Interviewer: The target is a putative quinol monooxygenase from Bacteroidota, possibly just one domain of it, and the binder is an antibody Fv.

Target sequence: MNINLTAIIKSTEGNSDAMKALLLELLADSRKESACIQYDLHQDRENRNVFLFHEIWENQEGLDLHNSQPHIARFVSESVHIIDGPVIIHNTEKLA

Starting design: VH: QVQLVESGGGVVQPGRSLRLSCAASGFTFSDAAMHWVRQAPGKGLEWVAVIEPQFGFKSYIESVKGRFTISRDNSKNTLYLQMNSLRVEDTAVYYCALTRKYDGKFYFNWGQGTLVTVSS VL: DVVMTQSPLSLAVTLGQPASISCRSTQSLVTTLGNRMLNWFQQRPGQSPRRLIYKASERSSGVPDRFSGSESGTDFTLKISRVEAEDVGLYYCMQDHVFPHTFGQGTKVEIK

In silico complex, binder last:
């Protein structure tokens, strides 16, 4: 059963362009994973510090592997000074 | 007042297991990255493992991969280190540490440490 | 793994005189934002470490201004402008740019 996630990431004030660059790098590497069905990045129109990933993974094993990848480690390390709070993740049921 | 209090250290024989705990207070535990850092008697500091609030990301030094598991229970404000297949070279004081951002500043706090001795 | 090499490993200093400790990284510690991900820790005898410096040059809260950090490329320096008796102990650099995080070997500072 496919796993549908929405991840919400916030940058601190003044750091949205830097965060966007890091998230685009993360996106490029994540899309190379064989279990990744969808990995799309959106930025909120009104609050430019808010970013959303819309993700679909083949299964829980694939998602668990994703969360341990070197590109995740790099994002965690490189974003430490510009991230505003923890990443918020919604594991969702697709309704339509 | 940030407090980190480690427990669970002791003397064990090689091949056995121990579980370390770190009780935390004085900050929002779920927002912090939590670390284990060790120091062998008379030796330098060695970073061992982290558990990050982002993605539940975990990382370990190579020498403990597959043997040690870092975990946290946010409802109990407690960090754990499960140490299996212990070796003599794992003998050290184990420190619990945190990193966090608060009010635009970056913090690094340490516990007092708990001694693990692995000897036959 | 990134290797951090400290020099000297032991340093004897006269009270009131300056002290300088070097730390070299085997690779760049610079983030995409230009921050140097290098920390300095002090460990007094019998105590837990405390952080003195982060981002190569930023003093942690409560750290006296006689401590300063600087950098050039992959070389980092901790300076104590006037050594006091309470500065005796071990000093470590640590990189937190990549996992696993790594410490230097440590520098023992003593009063002669």
């Amino acid at each position: 059963m496919n796993i549908n996630l929405t991840a919400i990431i916030k940058s601190t004030e003044g750091n949205s362009d830097a965060m966007k660059a890091l998230l685009l790098e993360l996106l490029a590497d994540s899309r190379k994973e064989s279990a990744c069905i969808q990995y799309d990045l959106h930025q909120d129109r009104e609050n430019r510090n808010v970013f959303l990933f819309h993700e679909i993974w083949e299964n829980q094993e694939g998602l668990d592997l994703h969360n341990s990848q070197p590109h995740i480690a790099r994002f965690v390390s490189e974003s430490v000074h510009i991230i505003d709070g923890p990443v918020i993740i919604h594991n969702t049921e697709k309704l339509a | 007042q940030v407090q980190l209090v480690e427990s669970g250290g002791g003397v064990v024989q090689p091949g056995r297991s121990l579980r370390l705990s770190c009780a935390a207070s004085g900050f929002t535990f779920s927002d912090a990255a939590m670390h284990w850092v060790r120091q062998a008697p008379g030796k330098g500091l060695e970073w061992v493992a982290v558990i990050e609030p982002q993605f539940g990301f975990k990382s370990y030094i190579e020498s403990v991969k597959g043997r040690f598991t870092i975990s946290r229970d946010n409802s109990k404000n407690t960090l754990y280190l499960q140490m299996n297949s212990l070796r003599v070279e794992d003998t050290a004081v184990y420190y619990c540490a945190l990193t966090r951002k608060y009010d635009g500043k970056f913090y690094f706090n340490w516990g007092q440490g708990t001694l693990v001795t692995v000897s036959s | 793994d990134v290797v951090m090499t400290q020099s000297p490993l032991s340093l004897a200093v006269t009270l009131g005189q300056p002290a300088s400790i070097s730390c070299r990284s085997t690779q760049s510690l610079v983030t995409t934002l230009g921050n140097r991900m290098l920390n300095w820790f002090q460990q007094r005898p019998g105590q837990s470490p405390r952080r003195l410096i982060y981002k190569a040059s930023e003093r942690s809260s409560g750290v006296p201004d006689r401590f300063s950090g600087s950098e050039s490329g992959t070389d980092f320096t901790l300076k104590i402008s006037r050594v006091e008796a309470e500065d005796v102990g071990l000093y470590y650099c640590m990189q937190d740019h990549v996992f696993p995080h790594t410490f230097g070997q440590g520098t023992k500072v003593e009063i002669k």

Where does the antibody sit?

Designer: Mainly along the target's helix around I72 to V80 and the following loop, H81 to V87. Numbering runs sequentially along each chain, with H: marking the heavy chain, L: the light chain and no prefix the target. Every structure and binding outcome here is a prediction, with no measured affinity behind it.

Interviewer: What does L:F99G do in CDR-L3?

Designer: It is predicted to diminish binding sharply. The phenylalanine rests against V76 on the target helix, and with glycine the model cannot place the antibody reliably. Losing the side chain probably uncovers that hydrophobic surface and may loosen the loop. The starting design remains the parent sequence, the basis for the next variant.

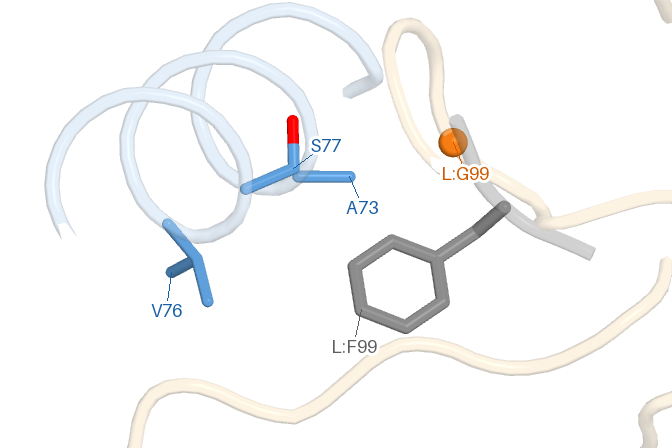
L:F99G near A73, V76 and S77, with the old side chain in gray, the new residue in orange and target residues in blue. Only one of the repeated predictions is pictured each time, with dashes for its possible hydrogen bonds; some don't hold up in repeat predictions, and the text doesn't count them.

Interviewer: And H:F55Y, in CDR-H2?

Designer: That variant is far less likely to bind, by the model, and is dropped. H:F55 lies against I72, F75 and V87, a nonpolar patch between helix and loop. Tyrosine adds only a hydroxyl, yet no dependable complex emerges. Perhaps the patch has no room or polar partner for it.

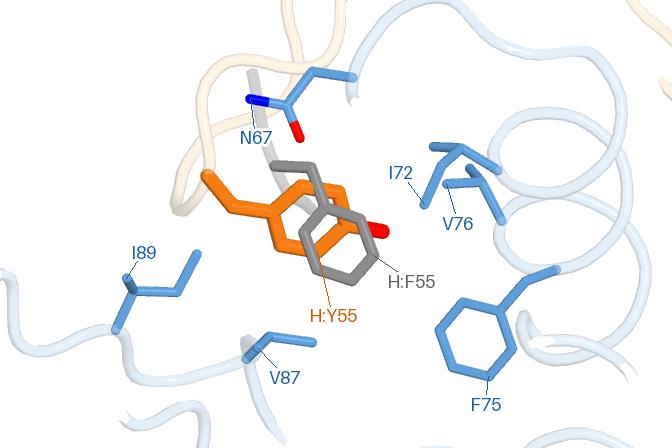
H:F55Y with target residues including I72, F75 and V87.

Interviewer: How does L:L33W fare in CDR-L1?

Designer: It is predicted to diminish binding greatly, so leucine stays. L:L33 touches A18 and I82, whereas tryptophan leaves the binding arrangement uncertain. Its broad, fused rings may be the wrong shape for this spot.

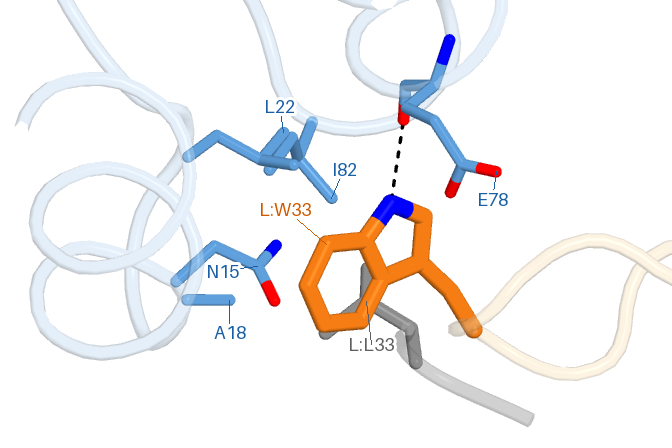
L:L33W with A18, L22, E78 and I82.

Interviewer: What about H:F55L/H:F57L, both in CDR-H2?

Designer: By the model, this pair is much less likely to bind, and the parent sequence stands. H:F55 covers its nonpolar patch while H:F57 meets A73 and V76. With leucines, no convincing placement is found. Leucine is hydrophobic but smaller and not flat, so it may cover these surfaces poorly, though either substitution could be responsible.

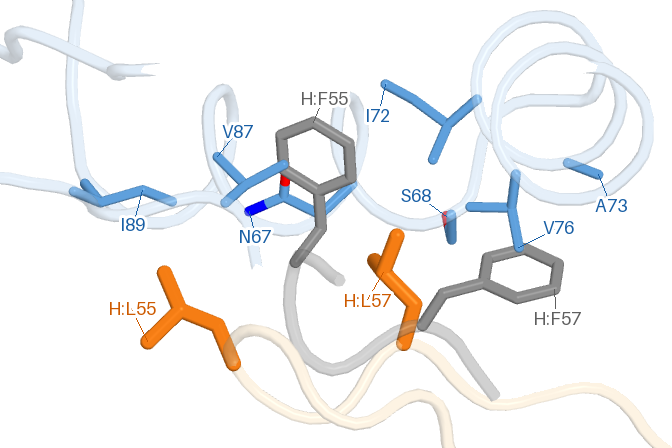
H:F55L/H:F57L laid onto the parent sequence's pose, near I72, A73, V76 and V87.

Interviewer: What happens with H:D31E/H:F106M, in CDR-H1 and CDR-H3?

Designer: Predicted binding is essentially unchanged, and neither is kept. The longer glutamate lies against P86, which aspartate only grazes, and methionine takes over the ring's contact with H81. H:K101 also gains a hydrogen bond to the H81 backbone, and L:N35 comes against that residue. Extra contacts need not add up to a better design.

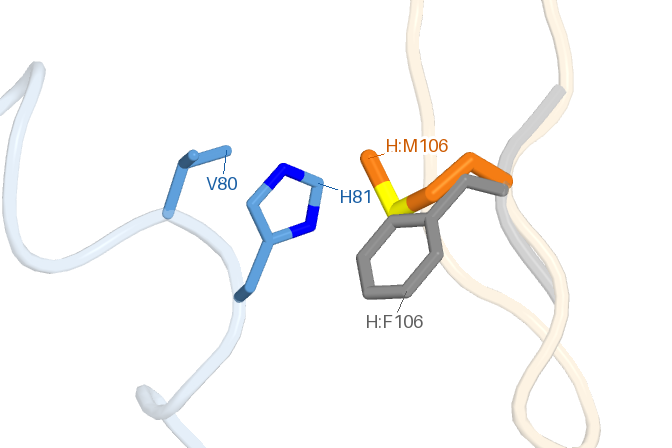
The H:F106M substitution beside V80 and H81.

Interviewer: And H:E52M, in CDR-H2?

Designer: This is predicted to boost binding, and it becomes the parent sequence. Both side chains touch V76, so the partner is the same. The likely difference is chemical: methionine offers valine a flexible, nonpolar surface, while glutamate brings a charge that is costly to shield from water.

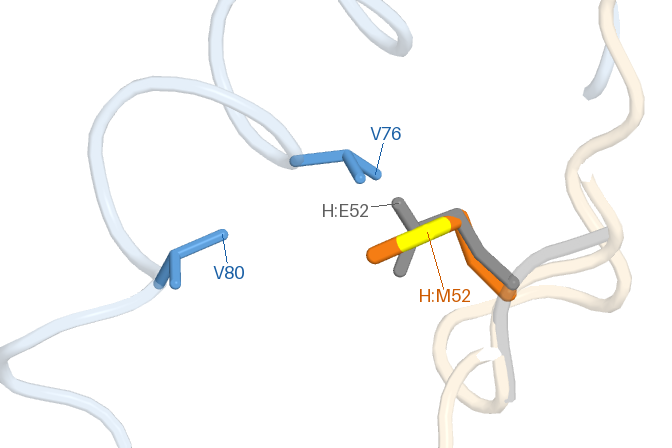
H:E52M beside V76 and V80.

Interviewer: What comes of H:F55I/L:Y54H?

Designer: The model makes it far less likely to bind, so it is set aside. Isoleucine keeps V87 and reaches I89 but loses I72 and F75, although H:F57 picks up I72. L:54, in the framework, has no lasting target contact as either residue. I suspect the lost helix contacts, but the pairing prevents a firm assignment.

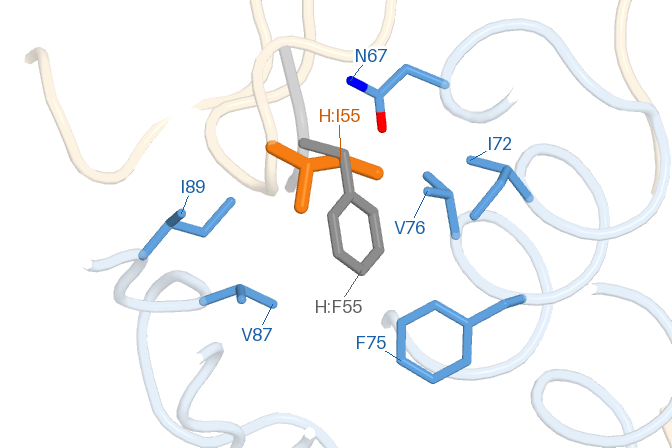
The H:F55I substitution with I72, F75, V87 and I89.

Interviewer: Does L:H97D, in CDR-L3, change anything?

Designer: It is predicted to leave binding about level and is not carried forward. This position hydrogen-bonds to S77 through its own backbone, which aspartate does as well as histidine. Elsewhere H:Q54 gains contact with V76 and hydrogen bonds to its backbone and to S79, with no evident net benefit.

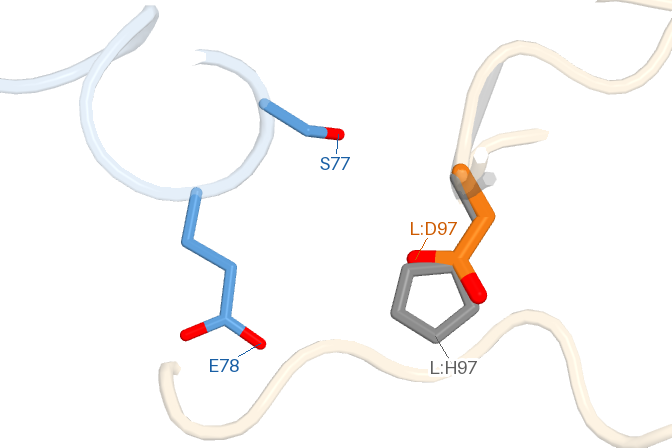
L:H97D beside S77 and E78.

Interviewer: How about H:F57P/H:F106L?

Designer: Together they are predicted to diminish binding severely, and both are discarded. The original rings touch A73 and V76 from H:57, and H81 from H:106. Without them, the model settles on no trustworthy complex. Proline could distort CDR-H2 as well as remove surface, but its effect cannot be separated from leucine's.

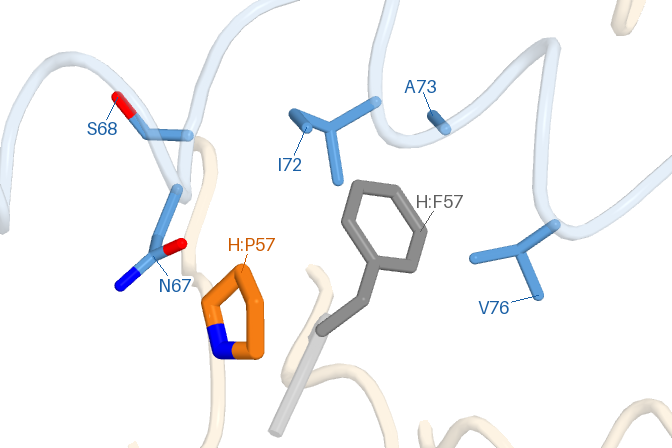
The H:F57P substitution near I72, A73 and V76.

Interviewer: And H:F57W alone?

Designer: It is less likely to bind, by the model, so phenylalanine stays. Tryptophan keeps A73 and V76, adds I72 and hydrogen-bonds to the N67 backbone. H:Q54 also gains interactions with V76 and S79, while L:L33 loses A18. The bigger ring might shift the fit, but these contacts do not really explain the decline.

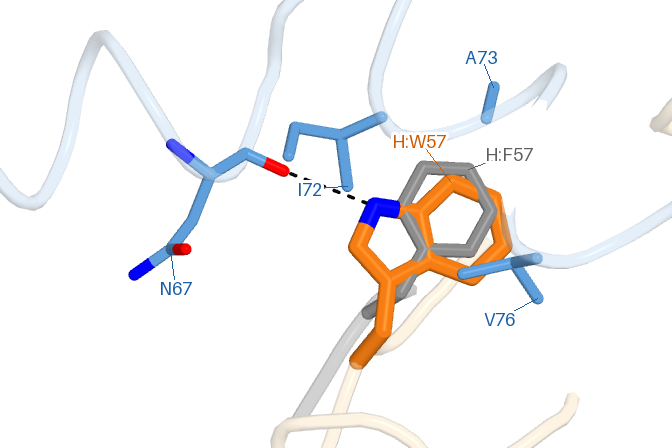
H:F57W with N67, I72, A73 and V76.

Interviewer: What does H:K101R do in CDR-H3?

Designer: The model predicts a boost in binding, and arginine joins the parent sequence. Lysine hydrogen-bonds to the I83 backbone. Arginine instead lies against T12 and forms a salt bridge with D84, both in target loops. The charge is the same, so its longer reach and broad guanidinium group probably make the difference.

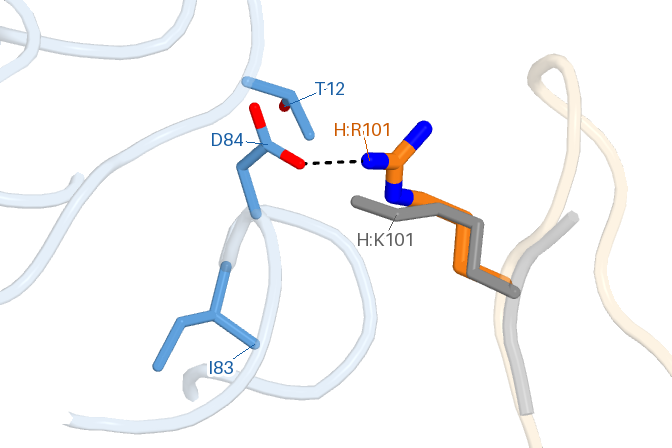
H:K101R with T12, I83 and D84.

Interviewer: What about H:F55D?

Designer: That makes the antibody far less likely to bind, by the model, and it is rejected. The ring's contacts with I72, F75 and V87 give way to an unresolved placement. A short, charged side chain presumably neither covers that patch nor finds a partner there.

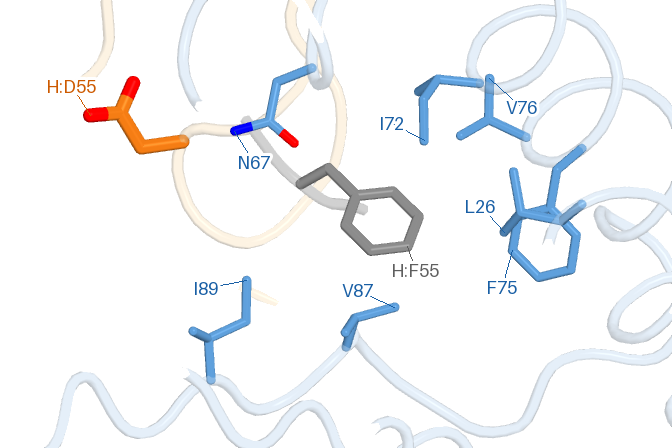
H:F55D laid onto the parent sequence's pose, near I72, F75 and V87.

Interviewer: And H:F55M?

Designer: It too is predicted to diminish binding steeply, leaving the parent sequence as it is. Like isoleucine, methionine touches V87 and I89 but gives up I72 and F75, this time with no accompanying substitution. Hydrophobicity alone seems insufficient. With tyrosine also faring badly, I infer that the patch suits a flat ring without a polar tip.

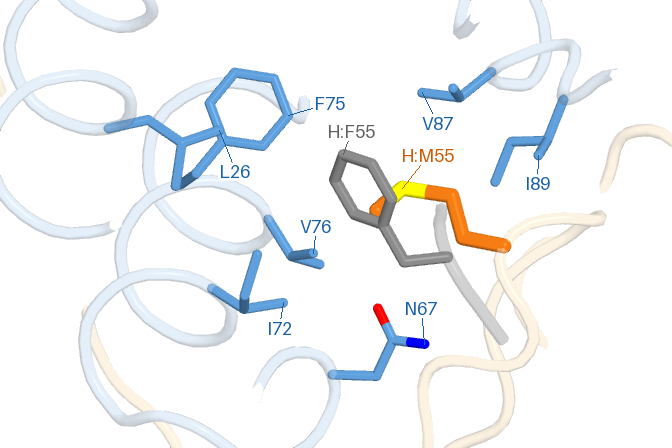
H:F55M with I72, F75, V87 and I89.

Interviewer: How does L:T32S/L:L33Y fare in CDR-L1?

Designer: This variant is more likely to bind, by the model, and both substitutions are carried forward. In the parent sequence, L:T32 touches and hydrogen-bonds to E78, and L:L33 meets L22 and I82. Serine bonds to E78 through its own backbone. Tyrosine leaves L22, lies along E78, H81 and I82, and hydrogen-bonds to the backbones of E78 and H81. Meanwhile H:F55 gains V76, L:M37 gains V80, and L:N35 hydrogen-bonds to H81.

Tyrosine's single ring and hydroxyl may suit the end of the helix in a way tryptophan's shape does not, but the credit belongs to the pair.

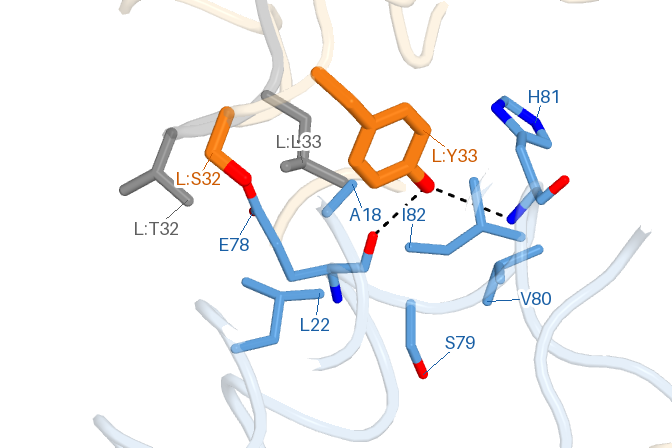
L:T32S/L:L33Y with L22, E78, H81 and I82.

Interviewer: What happens with L:Y33I?

Designer: It is predicted to diminish binding, so tyrosine is retained. Isoleucine touches A18, L22 and I82 but cannot make tyrosine's hydrogen bonds. L:S32 gains a bond to E78, yet L:H97 loses one to E78, L:N35 loses its bond to H81, and H:F55 leaves V76. Since serine is present in both designs, this suggests that tyrosine itself matters.

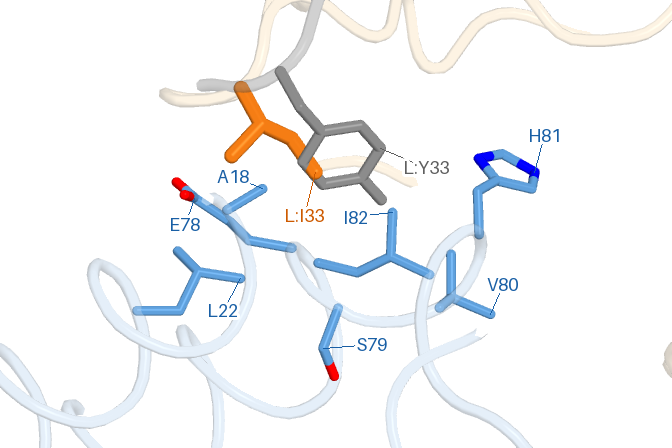
L:Y33I with A18, L22, E78, H81 and I82.

Interviewer: And H:F106L/L:N35L, in CDR-H3 and CDR-L1?

Designer: The pair is less likely to bind, by the model, and is not adopted. H:L106 only brushes V80 and H81, where phenylalanine sits against H81. L:L35 touches H81 but lacks asparagine's hydrogen bond. H:R101 moves against H81 and bonds to the V80 and H81 backbones, giving up its D84 salt bridge. Any of those losses could contribute.

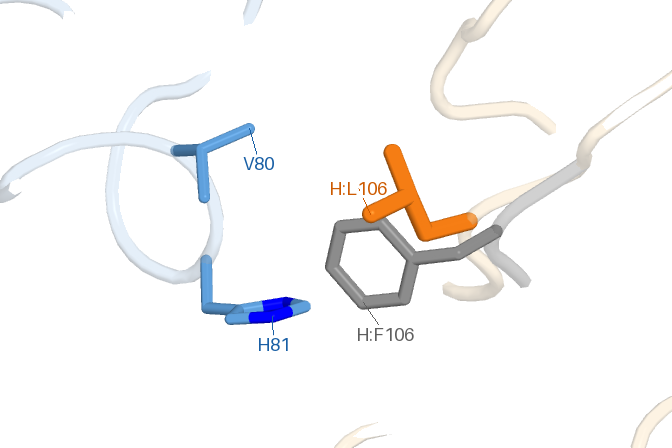
The H:F106L substitution beside V80 and H81.

Interviewer: Which design comes out best overall?

Designer: The one carrying H:E52M/H:K101R/L:T32S/L:L33Y. By the model, it is far more likely to bind than the starting design, and its interface is confidently predicted.

Final design: VH: QVQLVESGGGVVQPGRSLRLSCAASGFTFSDAAMHWVRQAPGKGLEWVAVIMPQFGFKSYIESVKGRFTISRDNSKNTLYLQMNSLRVEDTAVYYCALTRRYDGKFYFNWGQGTLVTVSS VL: DVVMTQSPLSLAVTLGQPASISCRSTQSLVTSYGNRMLNWFQQRPGQSPRRLIYKASERSSGVPDRFSGSESGTDFTLKISRVEAEDVGLYYCMQDHVFPHTFGQGTKVEIK

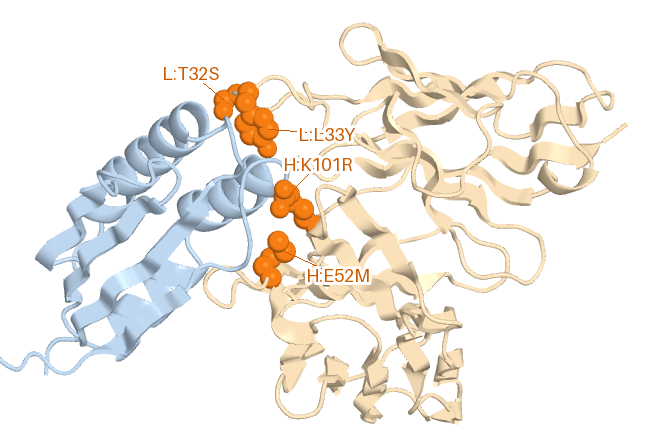
The whole final complex, with the target in pale blue, the binder in pale orange and side chains that differ from the start as orange spheres.

Interviewer: So what does this target want from a binder?

Designer: The predictions favor nonpolar cover around V76, supplied by H:M52 and the phenylalanines at H:55, H:57 and L:99. H:55 looks especially demanding, since no replacement tried matches its ring against I72, F75 and V87.

Beside that core, they favor well-placed polar groups: arginine at H:101 for D84, and tyrosine at L:33, alongside L:S32, for the backbone at E78 and H81. H:F106 and L:N35 flank H81, and replacing both with leucine is disfavored. L:97 bonds to S77 through its backbone and tolerates aspartate.

The predictions argue against charge at H:52 or H:55, stripping the side chain from L:99, and tryptophan at H:57 or L:33. They reward side chains whose shape and polarity match the local surface, rather than bulk or added contacts alone.